# Editing a minibinder against D,D-heptose 1,7-bisphosphate phosphatase

The target is bacterial D,D-heptose 1,7-bisphosphate phosphatase.

Target sequence: MRHEIKTNTMDSSAIIAKARQTQPQRVVFLDRDGVINKKLEGDYVKSYNEFEFLPGVIDAIRNIKQKGLMVIIITNQSGIGRGIMSEDDLAMVHEQMLADLKKEGVHIDAIYYCPHSPEIGCECRKPEDGLFKQALMDFNIDLKNSWMIGDELKDIAAGKKAGCKTYLLAQGELLLDVVVHC

Starting binder: MTVYESVILIRTDDGWVARASRRDLETGAMIGKVVDLARSPRGREAFAALFPPEQLRLLREKAEEANRRGEPIVRFRFEDDRIVEIEPIERR

The predicted pose of the binder on its target:
């Protein structure tokens, strides 16, 4: 949390946020596993030593941000609901991922995750669009001119349900080669 | 309607990363959000809008106090929209 004591009173923060959200924002929504980091087949990334950026991802995020687009991660994290990892574990993974991106001069605007096991039947786990709906509560998003990029069909289904353009990332395809067309 | 259950603030080199967990009372689903408060102005504004100004000030003050004590990761637990617990977390 940055020190925001002198120029941004907390009494006015809701008014300022609403006014700044009057301009619709274009977003590139990204899946995490298999798009940002190497997917662990049959397993979960439970700590940062298990996290590995895929080739070209940092440059891809830089390209998106240089165009003035937001980057929002939409990810299923059922390891939490299955008791295999904690929410604190995921928070540490994401903090360290964000720190490494920061060292490269780029940032992620927000991360939304569903912690539920598939059996729960929630509305937030992809292919449902509940995480997109949560992003819409926080940001004024121009969905029809936004993208969802994922490596599985459930990502595409969620993006289409939300009203985004979609791209299914092929195995071995560089994210950078896709986002230049966004 | 959503009700926040916890916020974790993590001190970084140039600011804070925030994780907010909430439950959607209509669906019962727990949904998490992570924002780099130093690097995303839009994310910082959206995060700040989630809390009354008094609560946001308290979050900041307690996180900064804990950081000065060498406790750079702090969880805030909520009940009925009030902070009821403030707990440092060990980095792993």
């Amino acid at each position: 949390m940055r020190h925001e004591i002198k120029t941004n009173t907390m009494d006015s923060s809701a008014i300022i946020a609403k006014a700044r959200q009057t301009q619709p924002q274009r977003v590139v929504f990204l899946d995490r596993d298999g798009v940002i980091n190497k997917k662990l087949e049959g397993d979960y990334v439970k700590s940062y030593n298990e996290f590995e950026f895929l080739p070209g991802v940092i440059d891809a995020i830089r390209n998106i941000k240089q165009k003035g687009l937001m980057v929002i991660i939409i990810t299923n994290q059922s390891g939490i609901g299955r008791g295999i990892m904690s929410e604190d574990d995921l928070a540490m993974v994401h903090e360290q991922m964000l720190a490494d991106l920061k060292k490269e001069g780029v940032h992620i605007d927000a991360i939304y995750y569903c912690p539920h096991s598939p059996e729960i039947g929630c509305e937030c786990r992809k292919p449902e669009d509940g995480l997109f709906k949560q992003a819409l509560m926080d940001f004024n998003i121009d969905l029809k001119n936004s993208w969802m990029i994922g490596d599985e069909l459930k990502d595409i289904a969620a993006g289409k349900k939300a009203g985004c353009k979609t791209y299914l990332l092929a195995q071995g395809e560089l994210l950078l080669d896709v986002v230049v067309h966004c | 309607m959503t009700v926040y259950e916890s916020v974790i603030l993590i001190r970084t080199d140039d600011g804070w990363v925030a994780r907010a967990s909430r439950r959607d009372l209509e669906t019962g689903a727990m949904i998490g959000k992570v924002v780099d408060l130093a690097r995303s102005p839009r994310g910082r504004e959206a995060f700040a809008a989630l809390f009354p100004p008094e609560q946001l000030r308290l979050l900041r003050e307690k996180a900064e106090e804990a950081n000065r004590r060498g406790e750079p990761i702090v969880r805030f637990r909520f009940e009925d929209d009030r902070i009821v617990e403030i707990e440092p977390i060990e980095r792993r």

Every structure here, and every verdict on whether an edit strengthens, weakens or preserves binding, is computed rather than measured.

## 1. S40H

Q: Does S40H, in a binder loop, make the binder–target association less stable?

A: Yes, the predicted association is less stable. S40 sits against target D109 and hydrogen-bonds to it. Histidine may be too bulky for this niche, though the variant cannot be placed reliably enough to tell. The starting binder remains the working design.

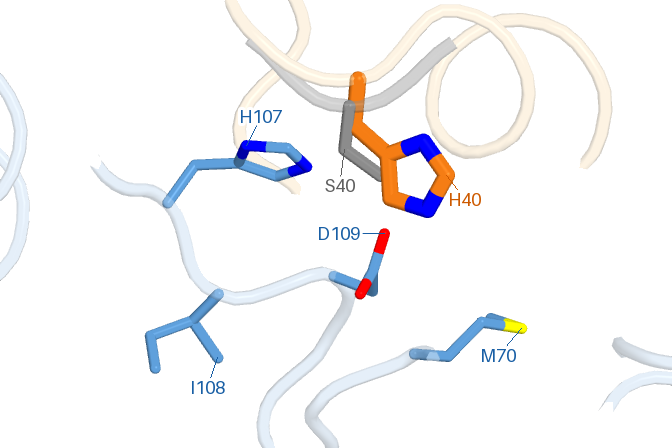
S40H overlaid on the earlier pose near target H107 and D109, with the old side chain gray, the new one orange and target residues blue. In every panel, a dashed line is a polar contact in that particular model; the text goes by what most predictions agree on, which may be fewer bonds.

## 2. D36P

Q: Where does D36P, in the binder's third strand, belong: stronger binder, weaker binder, or no change?

A: Much weaker binder, by prediction. D36 only grazes target L98 and K102, and the variant's pose is uncertain. Proline lacks an amide hydrogen and restricts the backbone, so it may distort the strand that pairs with the target. D36 stays.

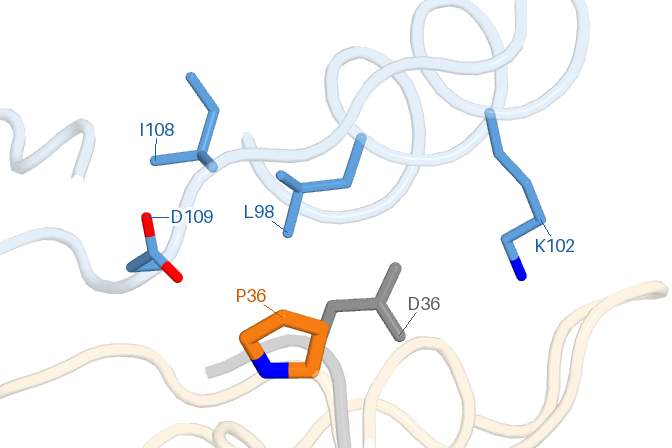
D36P overlaid on the earlier pose, beside target L98 and K102.

## 3. Y4L

Q: Is the Y4L variant, edited in the first strand, a stronger binder than the working design?

A: Yes, it is predicted to be far stronger. Y4 has no lasting target contact, whereas leucine meets target M10, a suitable hydrophobic partner. Binder I8 and A49 gain contacts with target D88 and S13 respectively, and binder S40 shifts its hydrogen bond to the backbone of target D109. The benefit may lie in this broader resettling. Y4L is carried forward.

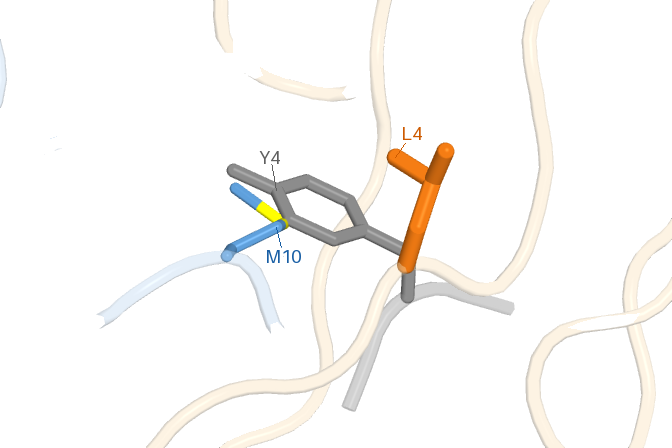
Y4L beside target M10.

## 4. R19S

Q: Is R19S, in the second strand, likely to make the binder stickier toward the target?

A: Yes, it is expected to be much stickier. R19 forms a salt bridge with target E87 and rests against target A91 and Y113. Serine gives up the bridge and only brushes the latter residues, but binder I8, I10 and V34 now reach target A91, M92 and Y113 respectively. Removing the long arginine plausibly lets these surfaces close together. R19S joins the working design.

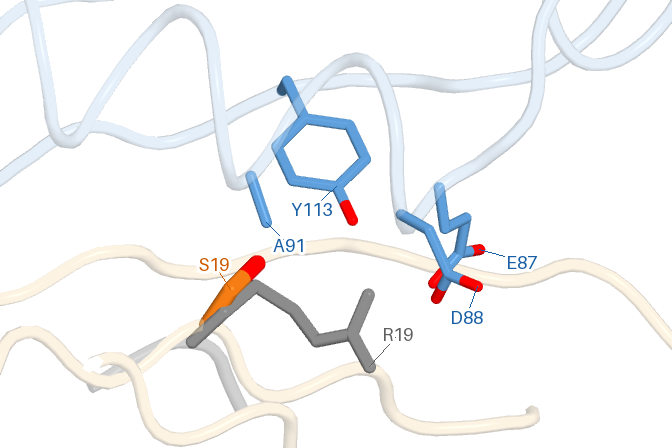
R19S among target E87, A91 and Y113.

## 5. D13Q

Q: Does the binder loop edit D13Q make the association less stable?

A: No, computed stability is about the same. D13 forms a salt bridge with target K102, while neutral glutamine finds no consistent partner. The bridge may add little because water competes for both charges. D13 is retained.

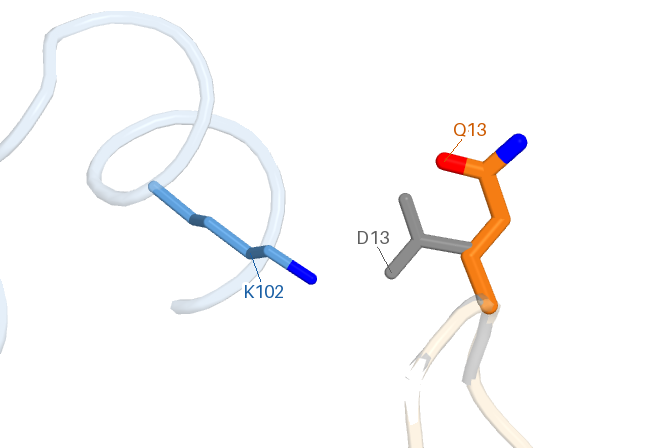
D13Q near target K102.

## 6. G32F

Q: Which bin takes G32F, in the third strand: stronger binder, weaker binder, or no change?

A: Weaker binder, as modelled. The backbone hydrogen bond to target Y113 survives, and the new ring touches target E87, Y113 and P115. However, binder M30 loses its backbone hydrogen bond to target H116, and binder I31 leaves target C124 and L131. Both find other partners, suggesting that the ring pushes the strand out of a better position. G32 stays.

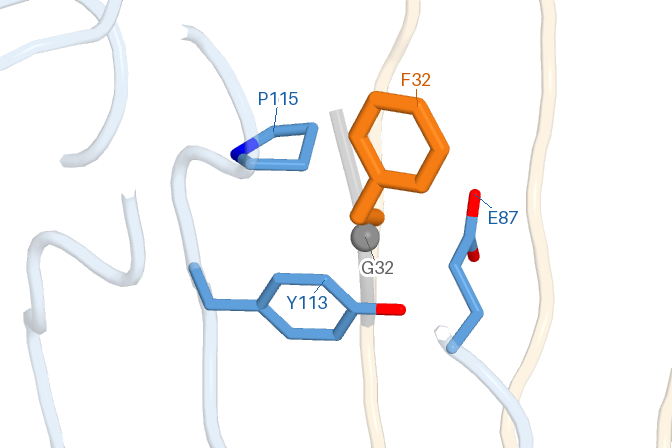
G32F with target E87, Y113 and P115.

## 7. R92K

Q: Does R92K, at the binder's C-terminus, give a stronger binder than the working design?

A: No, predicted binding is equivalent. Lysine preserves the positive charge and the salt bridge to target D89. It loses arginine's contact with target M92, apparently at little cost. The edit is set aside.

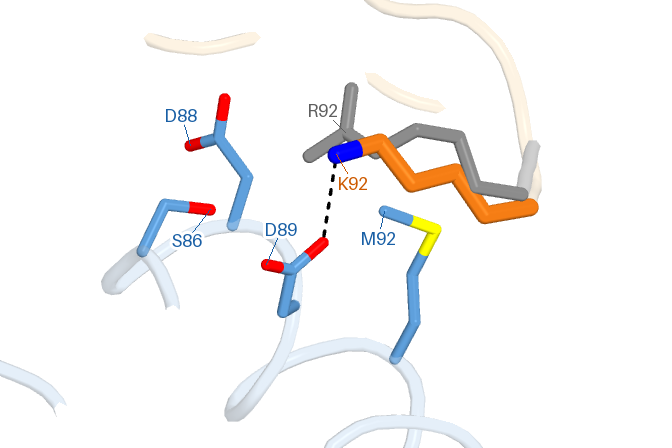
R92K near target D89 and M92.

## 8. K33M

Q: Is K33M, in the third strand, likely to make the binder stickier?

A: Yes, the prediction is stickier. Both side chains lie against target Y112, but methionine gives up lysine's salt bridge to target D138. An uncharged chain may suit the aromatic surface better, since it is easier to withdraw from water. Binder L4, D14 and R22 also pick up contacts with target M10, K102 and Q134 respectively. K33M is carried forward.

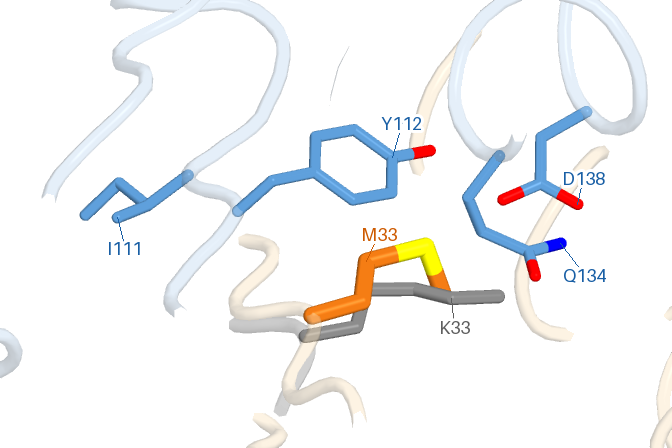
K33M beside target Y112 and D138.

## 9. R42F

Q: Does R42F, in the binder's first helix, destabilize the association?

A: No, modelled stability is about the same. Phenylalanine loses arginine's hydrogen bond to target Q25, but still lies against target Q25, M70 and F139, and adds target R20. Covering this patch seems to matter more than charge. R42 remains.

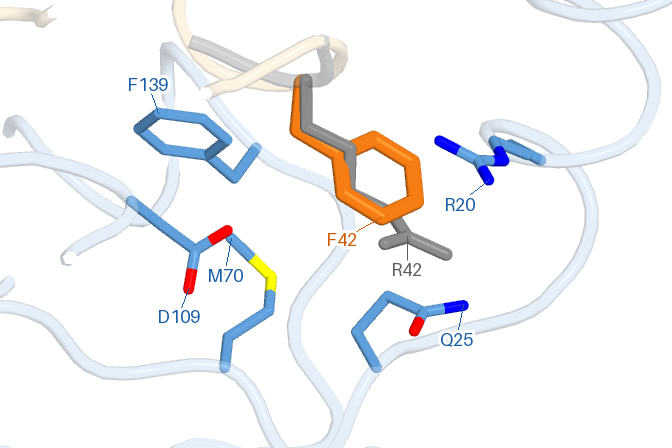
R42F among target R20, Q25, M70 and F139.

## 10. G32S

Q: How would you sort the third-strand edit G32S: stronger binder, weaker binder, or no change?

A: No change in predicted binding. Serine keeps the backbone pairing with target Y113 and adds a hydrogen bond and close contact with that residue, without net benefit. Taken with G32F, this suggests room for a small side chain but not a large ring. The working design keeps glycine.

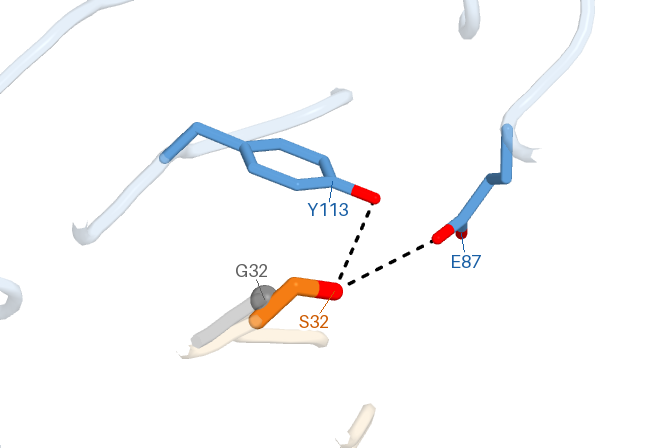
G32S beside target E87 and Y113.

## 11. V17S

Q: Is the V17S variant, edited in the second strand, a stronger binder than the working design?

A: No, it is computed to be equivalent. Valine touches E95 and L98 on a target helix, while the smaller, polar serine retains only E95. The hydrophobic contact with L98 appears dispensable, or is offset as binder I8 reaches target E87. V17 stays.

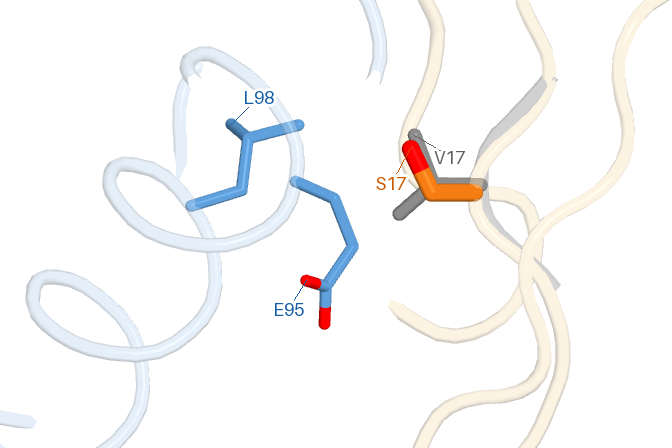
V17S with target E95 and L98.

## 12. I10Q

Q: Is I10Q, in the first strand, likely to make the binder stickier?

A: No, binding is expected to be unchanged. Isoleucine lies across target A91, M92 and E95. Glutamine lets go of M92 but hydrogen-bonds to the backbone of A91, perhaps an even trade. The edit is not kept.

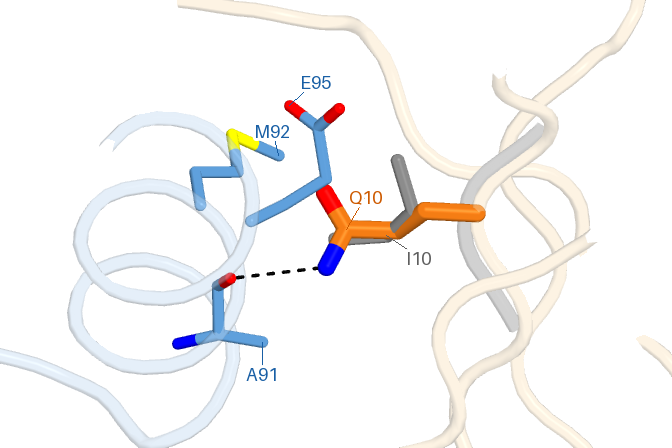
I10Q beside target A91, M92 and E95.

## 13. V34W

Q: Does V34W, in the binder's third strand, make the association less stable?

A: Yes, it is predicted to be far less stable. Valine nestles against target I111 and Y113, with a backbone hydrogen bond to I111. Tryptophan keeps all this, reaches target A91 and hydrogen-bonds to target H94. Yet binder I8 and I10 lose target D88 and M92 respectively, so the large ring may wedge the binder's sheet away from the target helix. V34 is retained.

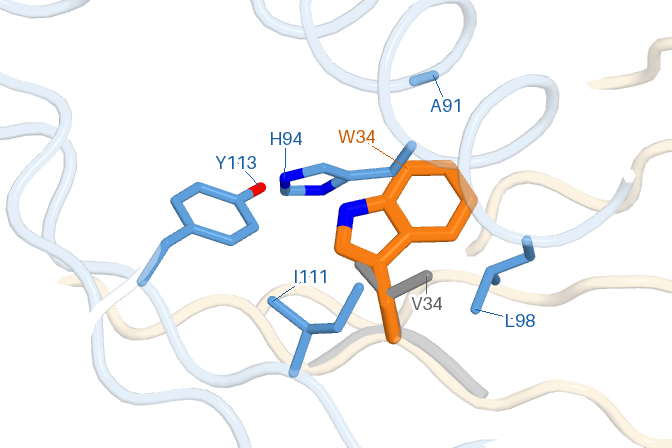
V34W among target A91, H94, I111 and Y113.

## 14. I31R

Q: Where does the third-strand edit I31R fall: stronger binder, weaker binder, or no change?

A: No change, by prediction. Isoleucine touches target C124, L131 and Q134. Arginine loses C124, keeps the others and hydrogen-bonds to Q134, so its hydrocarbon stem may partly stand in for isoleucine. I31 stays.

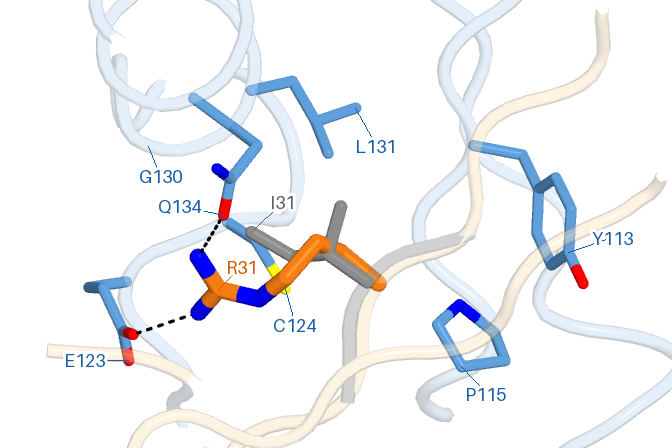
I31R near target C124, L131 and Q134.

## 15. P52E

Q: Does the loop edit P52E give a stronger binder than the working design?

A: No, modelled binding is equivalent. Proline rests against target N8, whereas glutamate makes no persistent target contact, which suggests that this spot contributes little. P52 remains.

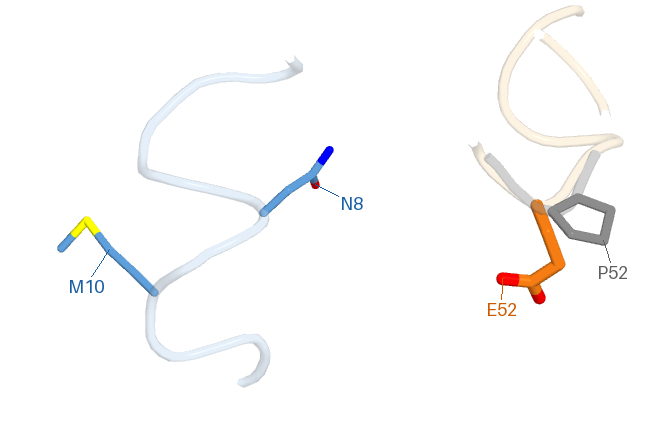
P52E near target N8 and M10.

## 16. A46Y

Q: Is A46Y, in the first helix, likely to make the binder stickier?

A: No, it is predicted to be less sticky. Alanine sits against target F139. Tyrosine also reaches target A17, K18, Q21 and D138, hydrogen-bonding to the backbone of D138, while binder A49 loses target A14. Crowding is possible, but the contacts do not clearly explain the decline. A46 stays.

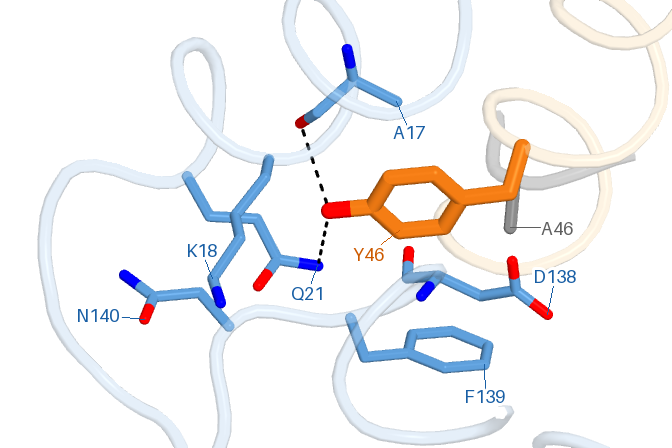
A46Y among target A17, K18, Q21, D138 and F139.

## What this target wants from a binder

The best design in the series carries Y4L/R19S/K33M and is predicted to bind far more strongly than the start.

Final sequence: MTVLESVILIRTDDGWVASASRRDLETGAMIGMVVDLARSPRGREAFAALFPPEQLRLLREKAEEANRRGEPIVRFRFEDDRIVEIEPIERR

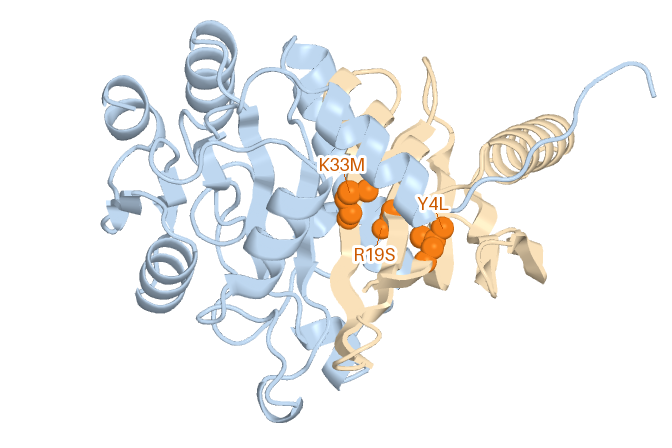
The final complex, with the target pale blue, the binder pale orange and the Y4L/R19S/K33M side chains as orange spheres.

The predictions favor a binder whose third strand pairs closely with the target, joining the backbones of binder G32 and V34 to target Y113 and I111. Along that strand they favor glycine or serine at 32, methionine over lysine at 33, and compact valine over tryptophan at 34. Elsewhere on the binder they prefer leucine to tyrosine at 4, serine to arginine at 19, and small residues at 40 and 46, facing target D109 and F139.

Binder positions 10, 13, 17, 31, 42, 52 and 92 tolerate the alternatives tried, and the salt bridges from positions 13, 19 and 33 appear expendable. The predictions argue against proline at 36, histidine at 40, and large aromatic rings at 32, 34 and 46, even where those rings touch more of the target.